# Nanobody variants against an oxidoreductase probably involved in sulfite reduction

Target oxidoreductase: MPEVITKDGAIKQDSWVVVSRPEDGESLNMPEQPALIPADLWLAGKEHFEGRDDIGVWFDSHDEPEILEGLVNELPLIAVNFPKFADGRGYSIARLLRERFGYENELRAIGDVLLDQLQFMKRCGFDSYALREDKDASKAARALNFFSQGYQAATDTDVPLFRRRAS

Starting nanobody (VHH, 119 residues): QWQLVESGGGLVQAGGSLRLSCTASGFTVSLYNMGWYRQTAGNEREWVAFIAPSGILFYADSVKGRFTISRDNAKNTVYLQMNSLKPEDTAVYYCAADTVTRGIFQKYWGQGTPVTVSS

The two are predicted to dock like this:
Amino acid sequence: MPEVITKDGAIKQDSWVVVSRPEDGESLNMPEQPALIPADLWLAGKEHFEGRDDIGVWFDSHDEPEILEGLVNELPLIAVNFPKFADGRGYSIARLLRERFGYENELRAIGDVLLDQLQFMKRCGFDSYALREDKDASKAARALNFFSQGYQAATDTDVPLFRRRAS
Amino acid sequence: QWQLVESGGGLVQAGGSLRLSCTASGFTVSLYNMGWYRQTAGNEREWVAFIAPSGILFYADSVKGRFTISRDNAKNTVYLQMNSLKPEDTAVYYCAADTVTRGIFQKYWGQGTPVTVSS
């Protein structure tokens, strides 16, 4: 995922790689980059990932986040996949993670993520958004700031030169 | 109650093969992470491989490509096929079953089966 929008409208690039679920009978191949792996596979292998602080998980829309109850805050990043923009199950997952399980770290929407959903995703507890590869991240970041009225983070330096003079 | 019984260990020449078996009683292997660990004298147990309930396989880097874990649900048995064995693979091999209940791991161990790989 080359570009990610934060809830404050900033655009960042990070090295997190979404690892696809292997087929039954295949092995999970862990990349050396920061990796989002299926949540049940993290749970199965977590004791073997000691010493890495760059492993996160993703949930598909049909997954049950309850499998991570009591463990969520061990994860620096949890992503929720939206297989289609109209699929509402990802919002329920996000609410459970935040409200019931007390997840405090970064929560990311991935998959079929569209501009007009970002404000609602923010209200559901998402901190960052990976748009579909064909979407303009700059346009999405501006739309997010416009709807949220959370201007301060997006306009951190918008002072005319004479007002910023060091005298 | 829950029991795991390993078999198939022994003495083998470097480059040879062995197949370890782990038969479970008291629970169904397909519902839990089933795995193999190994331990040399004076060292902590080292994870080797496991198979998740989903059927997804996990291997330690030191054995990838040489060892294959598999599961036979009808026999309630997990196997470790060890090929291209090296003297460094000499250890006591333990079968283990992992459960996760509400975020708490419980691990059940077999008695171990010794494997010696001679050069």
């Amino acid at each position: 995922m080359p570009e990610v929008i934060t809830k404050d409208g900033a655009i960042k690039q990070d090295s997190w790689v979404v690892v696809s679920r292997p087929e039954d009978g295949e092995s999970l191949n862990m990349p050396e980059q920061p990796a989002l792996i299926p949540a049940d596979l993290w749970l199965a292998g977590k004791e073997h990932f000691e010493g890495r602080d760059d492993i996160g998980v993703w949930f598909d829309s049909h997954d049950e986040p309850e499998i991570l109850e009591g463990l969520v805050n061990e994860l620096p990043l949890i992503a929720v996949n939206f297989p289609k923009f109209a699929d509402g199950r990802g919002y329920s997952i996000a609410r459970l993670l935040r409200e019931r399980f007390g997840y405090e770290n970064e929560l990311r929407a991935i998959g079929d993520v569209l501009l007009d959903q970002l404000q609602f995703m923010k209200r559901c507890g998402f901190d960052s958004y990976a748009l579909r590869e064909d979407k303009d991240a700059s346009k999405a970041a501006r739309a997010l700031n416009f709807f949220s009225q959370g201007y301060q983070a997006a306009t951190d330096t918008d002072v005319p030169l004479f007002r910023r003079r060091a005298s | 109650q829950w029991q795991l019984v390993e078999s198939g260990g022994g003495l083998v020449q470097a480059g040879g093969s062995l197949r370890l078996s782990c038969t479970a009683s008291g629970f169904t292997v397909s519902l839990y992470n089933m795995g193999w660990y190994r331990q040399t004298a004076g060292n902590e147990r080292e994870w080797v491989a496991f198979i998740a309930p989903s059927g997804i396989l996990f291997y330690a880097d030191s054995v990838k490509g040489r060892f294959t874990i598999s599961r036979d649900n009808a026999k309630n048995t997990v196997y470790l096929q060890m090929n291209s064995l090296k003297p460094e693979d000499t250890a006591v091999y333990y079968c283990a079953a992992d459960t996760v209940t509400r975020g708490i791991f419980q691990k059940y161990w077999g008695q171990g089966t010794p494997v010696t790989v001679s050069s």

The site on the target comprised a helical stretch from D40 to H48, the adjoining F49, and two loop segments, R21–L28 and E69–L71. In the starting design, the binder's CDR2 ran along the first loop, and its I56 and F58 reached L41 of the helix. Binder N33 and F50 lay against target A44, framework residues Y37 and W47 met target H48, and CDR3 covered target L43, K46 and E47. Residues are numbered sequentially along each chain, not by an antibody scheme.

All structures and binding effects described here were computed, and none is an experimental measurement. Each mutant was built from, and compared with, the best design up to that point, termed the template.

## CDR1 and CDR2 at the helix and neighboring loop

The I56Q mutant was evaluated and predicted to be strongly detrimental. In the template, CDR2 residue I56 rested against target P22 and L41, a nonpolar patch shared by loop and helix. The mutant could not be placed reliably on the target, so its contacts are unknown. A polar amide was probably a poor substitute for a branched hydrocarbon on this patch.

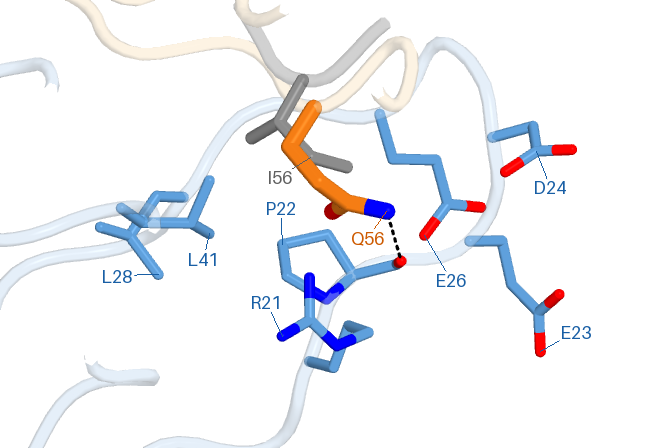
Close-up of I56Q, with the old side chain in gray, the new one in orange and target residues, including P22, L28 and L41, in blue. In every panel, a dashed line is a polar contact in that particular model; the text follows the consensus of the predictions, so the two can differ.

Taken on its own, N33F appeared to disfavor predicted binding sharply. N33, in CDR1, had touched target A44 and hydrogen-bonded to its backbone. With phenylalanine, no dependable binding geometry emerged. Because the position lay so close to the helix, the ring may simply have had too little room.

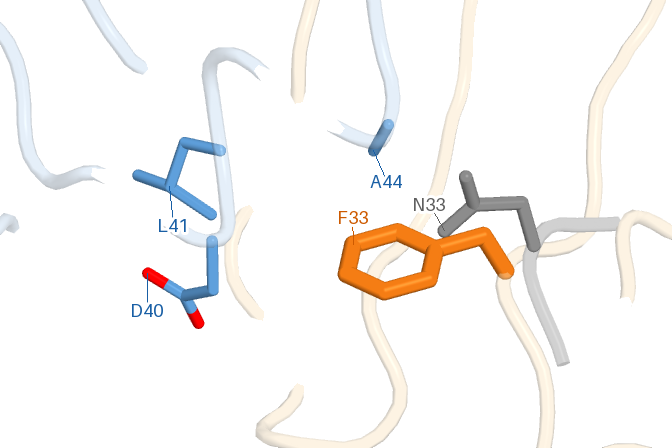
Close-up of N33F with target D40, L41 and A44.

N33T, at the same position, improved predicted affinity and became the template. Threonine gave up the hydrogen bond but stayed against target A44, while binder R102 in CDR3 gained a contact with target E69. The hydrogen bond thus seemed dispensable, and a compact side chain apparently suited the surface around alanine better than either the amide or the ring.

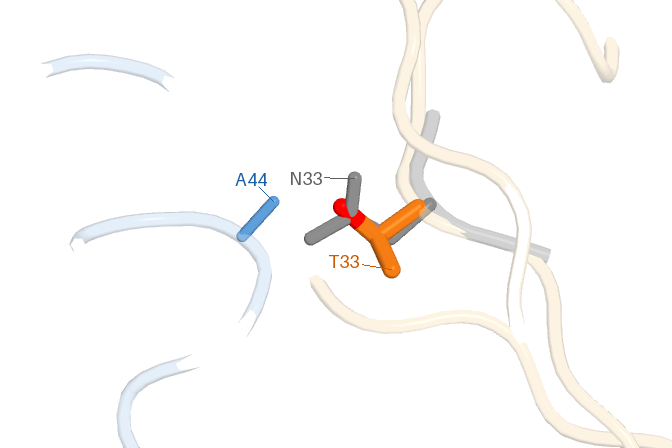
Close-up of N33T with target A44.

The net result of G55L was essentially unchanged predicted binding, and it was not carried forward. G55 in CDR2 had formed a main-chain hydrogen bond with target G25. Leucine preserved this bond and added contact with target D24, although a hydrocarbon beside a carboxylate probably had little to offer.

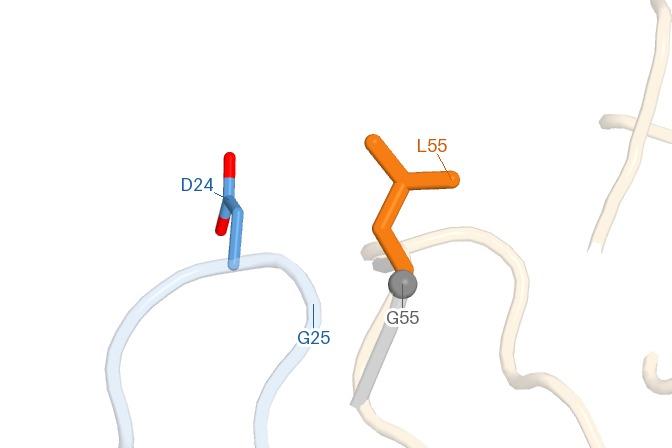
Close-up of G55L with target D24 and G25.

Assessment of F58R predicted a severe loss of binding. The ring of binder F58 had been seated against target L28, L41 and F49, whereas the arginine mutant yielded no trustworthy complex. This hydrophobic cluster would be expected to accommodate a charged, flexible side chain poorly, as it offers nothing to replace the water around the charge.

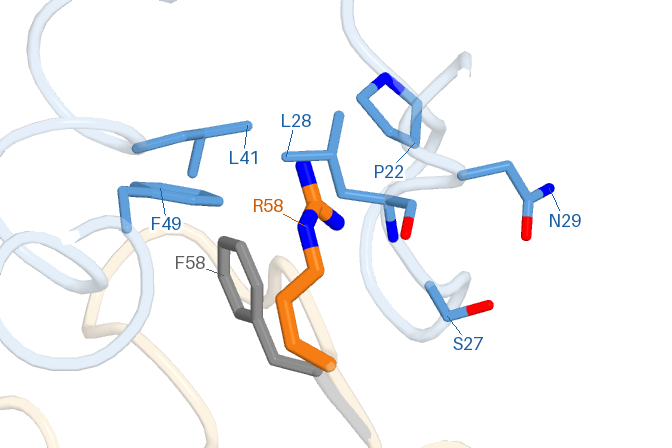
Close-up of F58R, with the mutant laid onto the template's pose and target residues including L28, L41 and F49.

## CDR3 and the aromatic contacts

In isolation, F105L appeared to disfavor binding in the model. F105 in CDR3 had lain against target K46 and L71. Leucine held no persistent contact with the target, and binder R102 also lost touch with target E69. Hydrophobic character alone seemed insufficient here, perhaps because leucine lacked the reach and flat face of the ring.

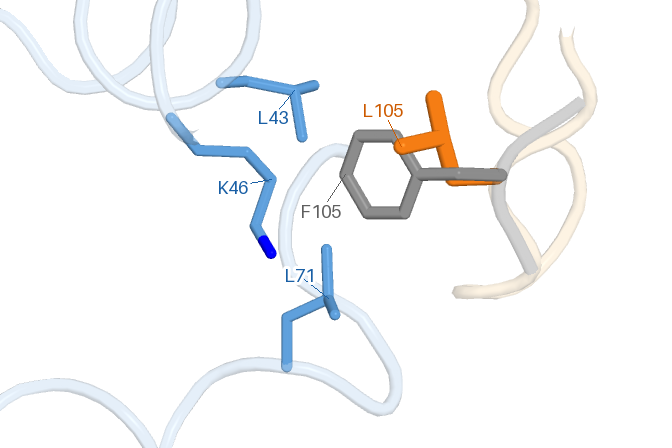
Close-up of F105L with target L43, K46 and L71.

The nearby mutation G103Y weakened predicted affinity. Binder G103 had only grazed target E69 and L71, and tyrosine merely brushed E69. Binder R102 gained a salt bridge with E69, but T33 separated from target A44, and F105 from target K46 and L71. The bulky residue may have shifted CDR3 at a cost that the new charge pair could not repay.

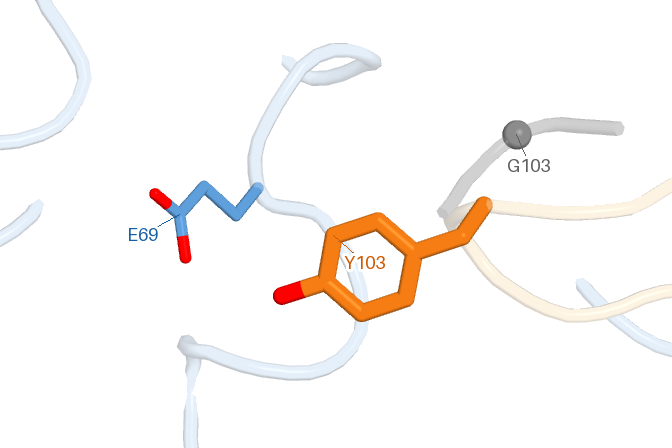
Close-up of G103Y with target E69, the template binder being laid onto the mutant's pose.

For F58L, the overall prediction was much poorer binding. Whereas binder F58 had engaged target L28, L41 and F49, the leucine mutant had no reliably modelled position. Since leucine is also nonpolar, this result and that of F58R together suggested that the cluster called for the size and shape of an aromatic ring.

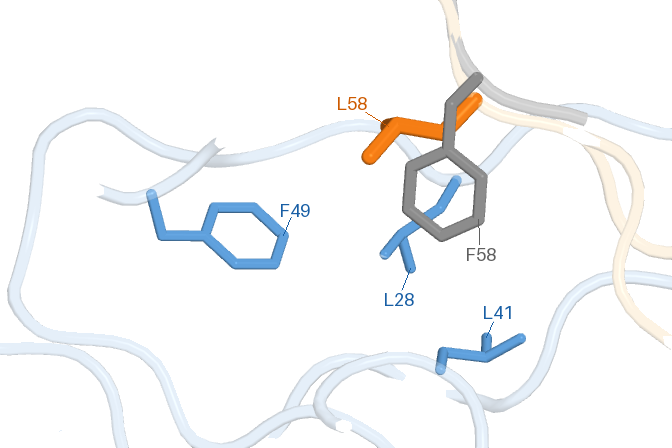
Close-up of F58L with target L28, L41 and F49.

The F105Y mutant was judged inconsequential for predicted binding, and the template retained phenylalanine. Tyrosine kept the contact with target K46 but not that with L71, and binder R102 again left target E69. Set beside F105L, this suggested that a ring against K46, whose side chain has a long aliphatic stem, mattered more than either lost contact.

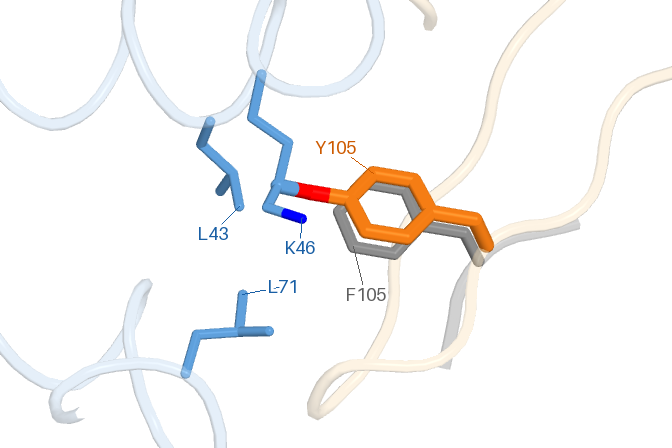
Close-up of F105Y with target L43, K46 and L71.

## CDR2 at the D24–S27 segment and D40

Considered alone, G55R appeared neutral for modelled binding and was not retained. Like glycine, arginine made only the main-chain hydrogen bond with target G25. Although the target loop carried acidic E23, D24 and E26, no salt bridge formed, so a positive charge in their vicinity was apparently not enough to help.

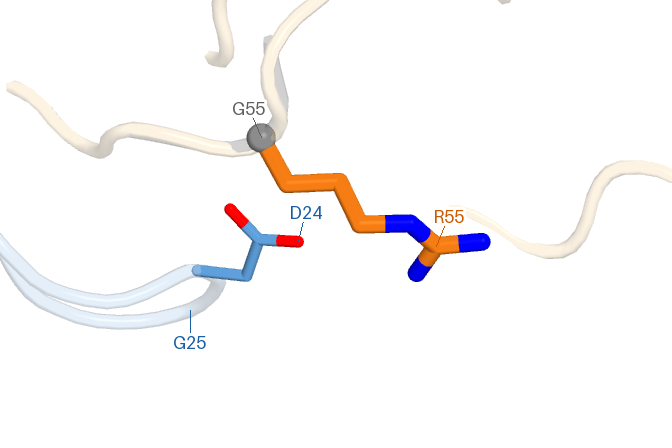
Close-up of G55R with target D24 and G25.

L57P raised predicted affinity, making N33T+L57P the template. Binder L57 had lain along target G25, E26 and S27, with main-chain hydrogen bonds to E26 and L28. Proline, which has no backbone NH, kept the packing but not those bonds, and the bond from binder G55 to target G25 also disappeared. Meanwhile, binder R102 gained a salt bridge with target E69. The local contacts did not explain the improvement, although proline may have stiffened CDR2 in a suitable shape.

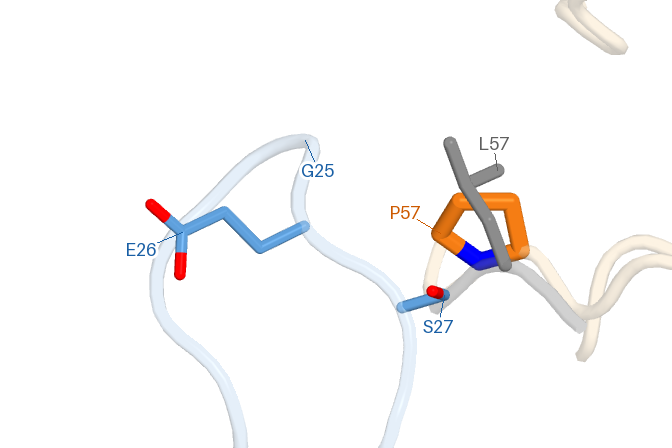
Close-up of L57P with target G25, E26 and S27.

The outcome for G55N was improved predicted binding, and the mutation joined the template. In the proline background, G55 had no stable target contact. Asparagine lay against target D24, hydrogen-bonded to it and restored the main-chain bond with G25. Elsewhere, binder S54 gained a hydrogen bond to target D40, and F58 renewed contact with target F49. A short amide plausibly suited D24, but leucine and arginine had been tested before L57P, so the comparison with them was indirect.

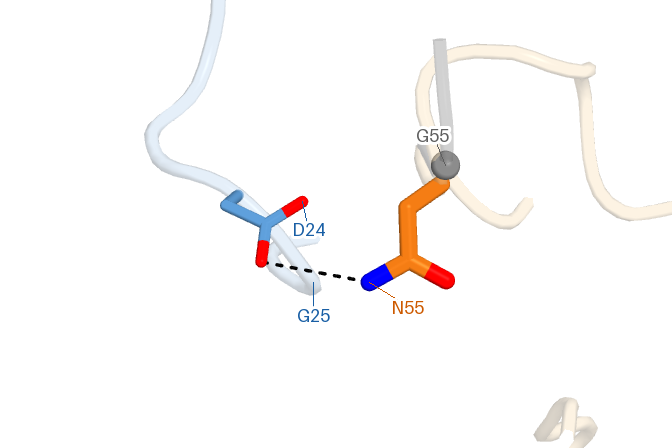
Close-up of G55N with target D24 and G25.

On evaluation, S54I was predicted to be highly detrimental. Isoleucine exchanged the serine's hydrogen bond to target D40 for packing against target R21 and L41, and framework Y37 lost its packing on target H48. Removing a polar partner from the carboxylate, while adding bulk that may have tilted the binder, probably outweighed the new contacts.

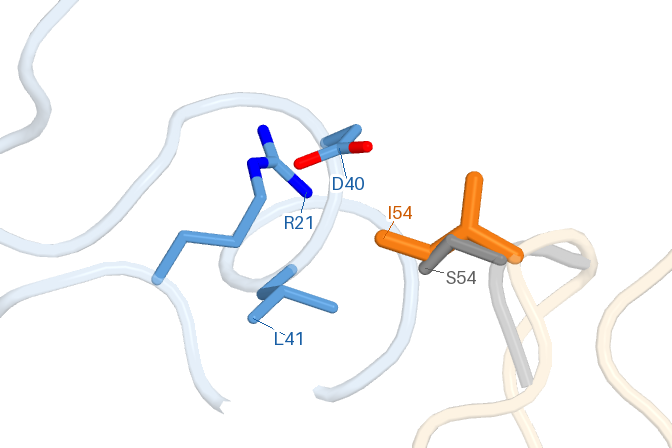
Close-up of S54I with target R21, D40 and L41.

## Contacts with the two target loops

By itself, G103M appeared unfavorable for computed binding. In this template, binder G103 formed a main-chain hydrogen bond with target E69. Methionine found no lasting partner, and neighboring R102 lost both its packing and its salt bridge with E69. As with G103Y, a large side chain seemed to disturb the way CDR3 approached the target.

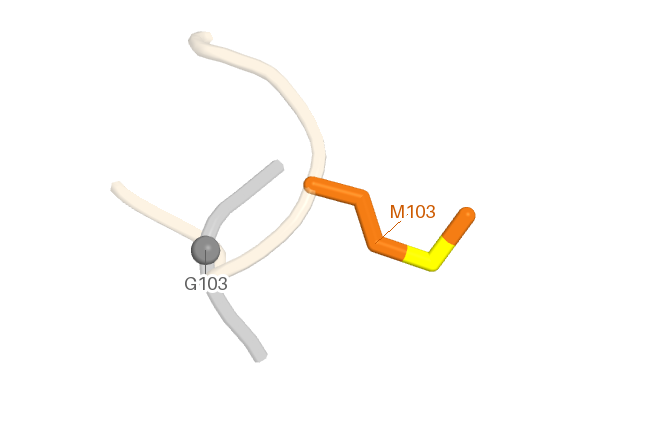
Close-up of G103M, with the template binder laid onto the mutant's pose and no target residue near enough to be drawn.

In CDR2, I56Y greatly reduced predicted affinity. Tyrosine retained the isoleucine's contacts with target P22 and L41 and also reached R21. However, binder N55 lost its packing on target D24 and its main-chain bond with G25, and Y37 no longer rested on target H48. The ring may have wedged CDR2 away from the loop. Together with I56Q, this pointed to a need for a nonpolar side chain of moderate size.

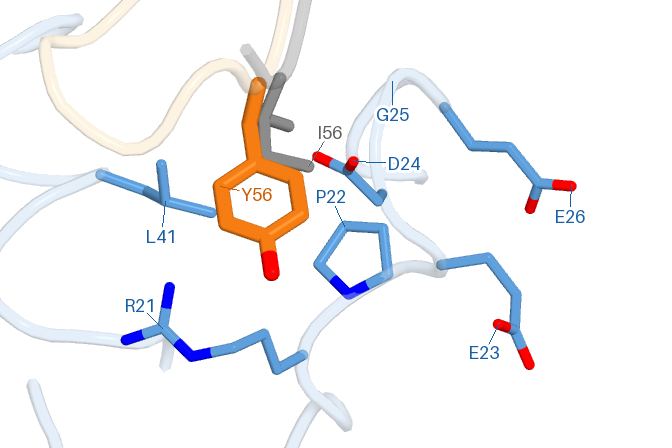
Close-up of I56Y with target residues including R21, P22, D24, G25 and L41.

The net effect of P57Q was poorer predicted binding. P57 had contacted target G25, E26 and S27, with a hydrogen bond from its backbone to S27. Glutamine stayed against S27, bonded to the G25 backbone and recovered the main-chain bonds with E26 and L28 seen for leucine. Binder W47 gained a hydrogen bond to target H48 and I56 reached target R21, while F58 traded target L41 for M30. Extra hydrogen bonds thus did not ensure a better design, and the rigidity of proline or the seating of F58 may have mattered more.

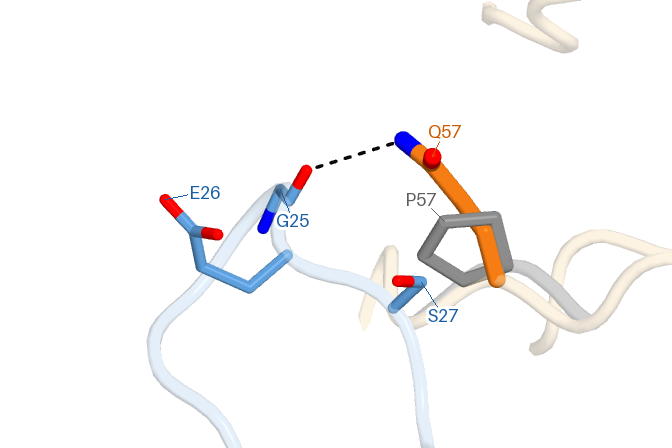
Close-up of P57Q with target G25, E26 and S27.

## The interface as a whole

The best design overall was N33T+G55N+L57P. It was predicted to bind far better than the starting nanobody, and its interface was modelled with confidence.

Final nanobody: QWQLVESGGGLVQAGGSLRLSCTASGFTVSLYTMGWYRQTAGNEREWVAFIAPSNIPFYADSVKGRFTISRDNAKNTVYLQMNSLKPEDTAVYYCAADTVTRGIFQKYWGQGTPVTVSS

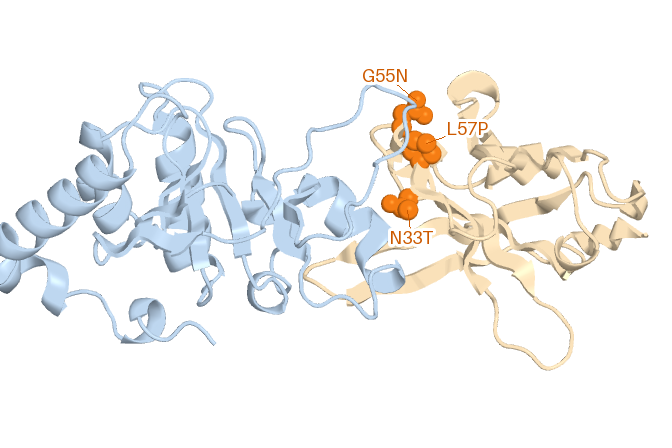
The whole final complex, with the target in pale blue, the binder in pale orange and the side chains that differ from the start as orange spheres.

The predictions favored a binder anchored by CDR2, with a medium-sized nonpolar I56 on target P22 and L41 and an aromatic F58 on target L28, L41 and F49. Around these anchors, they preferred proline at 57 and short hydrogen-bonding side chains facing the target's aspartates, S54 at D40 and N55 at D24. Along the helix, compact T33 suited target A44, while binder Y37, W47 and F50, which were not varied, surrounded target H48. In CDR3, the models favored glycine at 103 and an aromatic ring at 105 against target K46, accompanied by salt bridges from the unvaried R102 and K107 to target E69 and E47, respectively.

The changes to avoid, by the same predictions, were large side chains at binder positions 33, 54 and 103, a polar or oversized residue at 56, replacement of proline at 57, and loss of the ring at 58 or 105. New contacts generally did not pay when they came at the expense of existing packing on the target helix.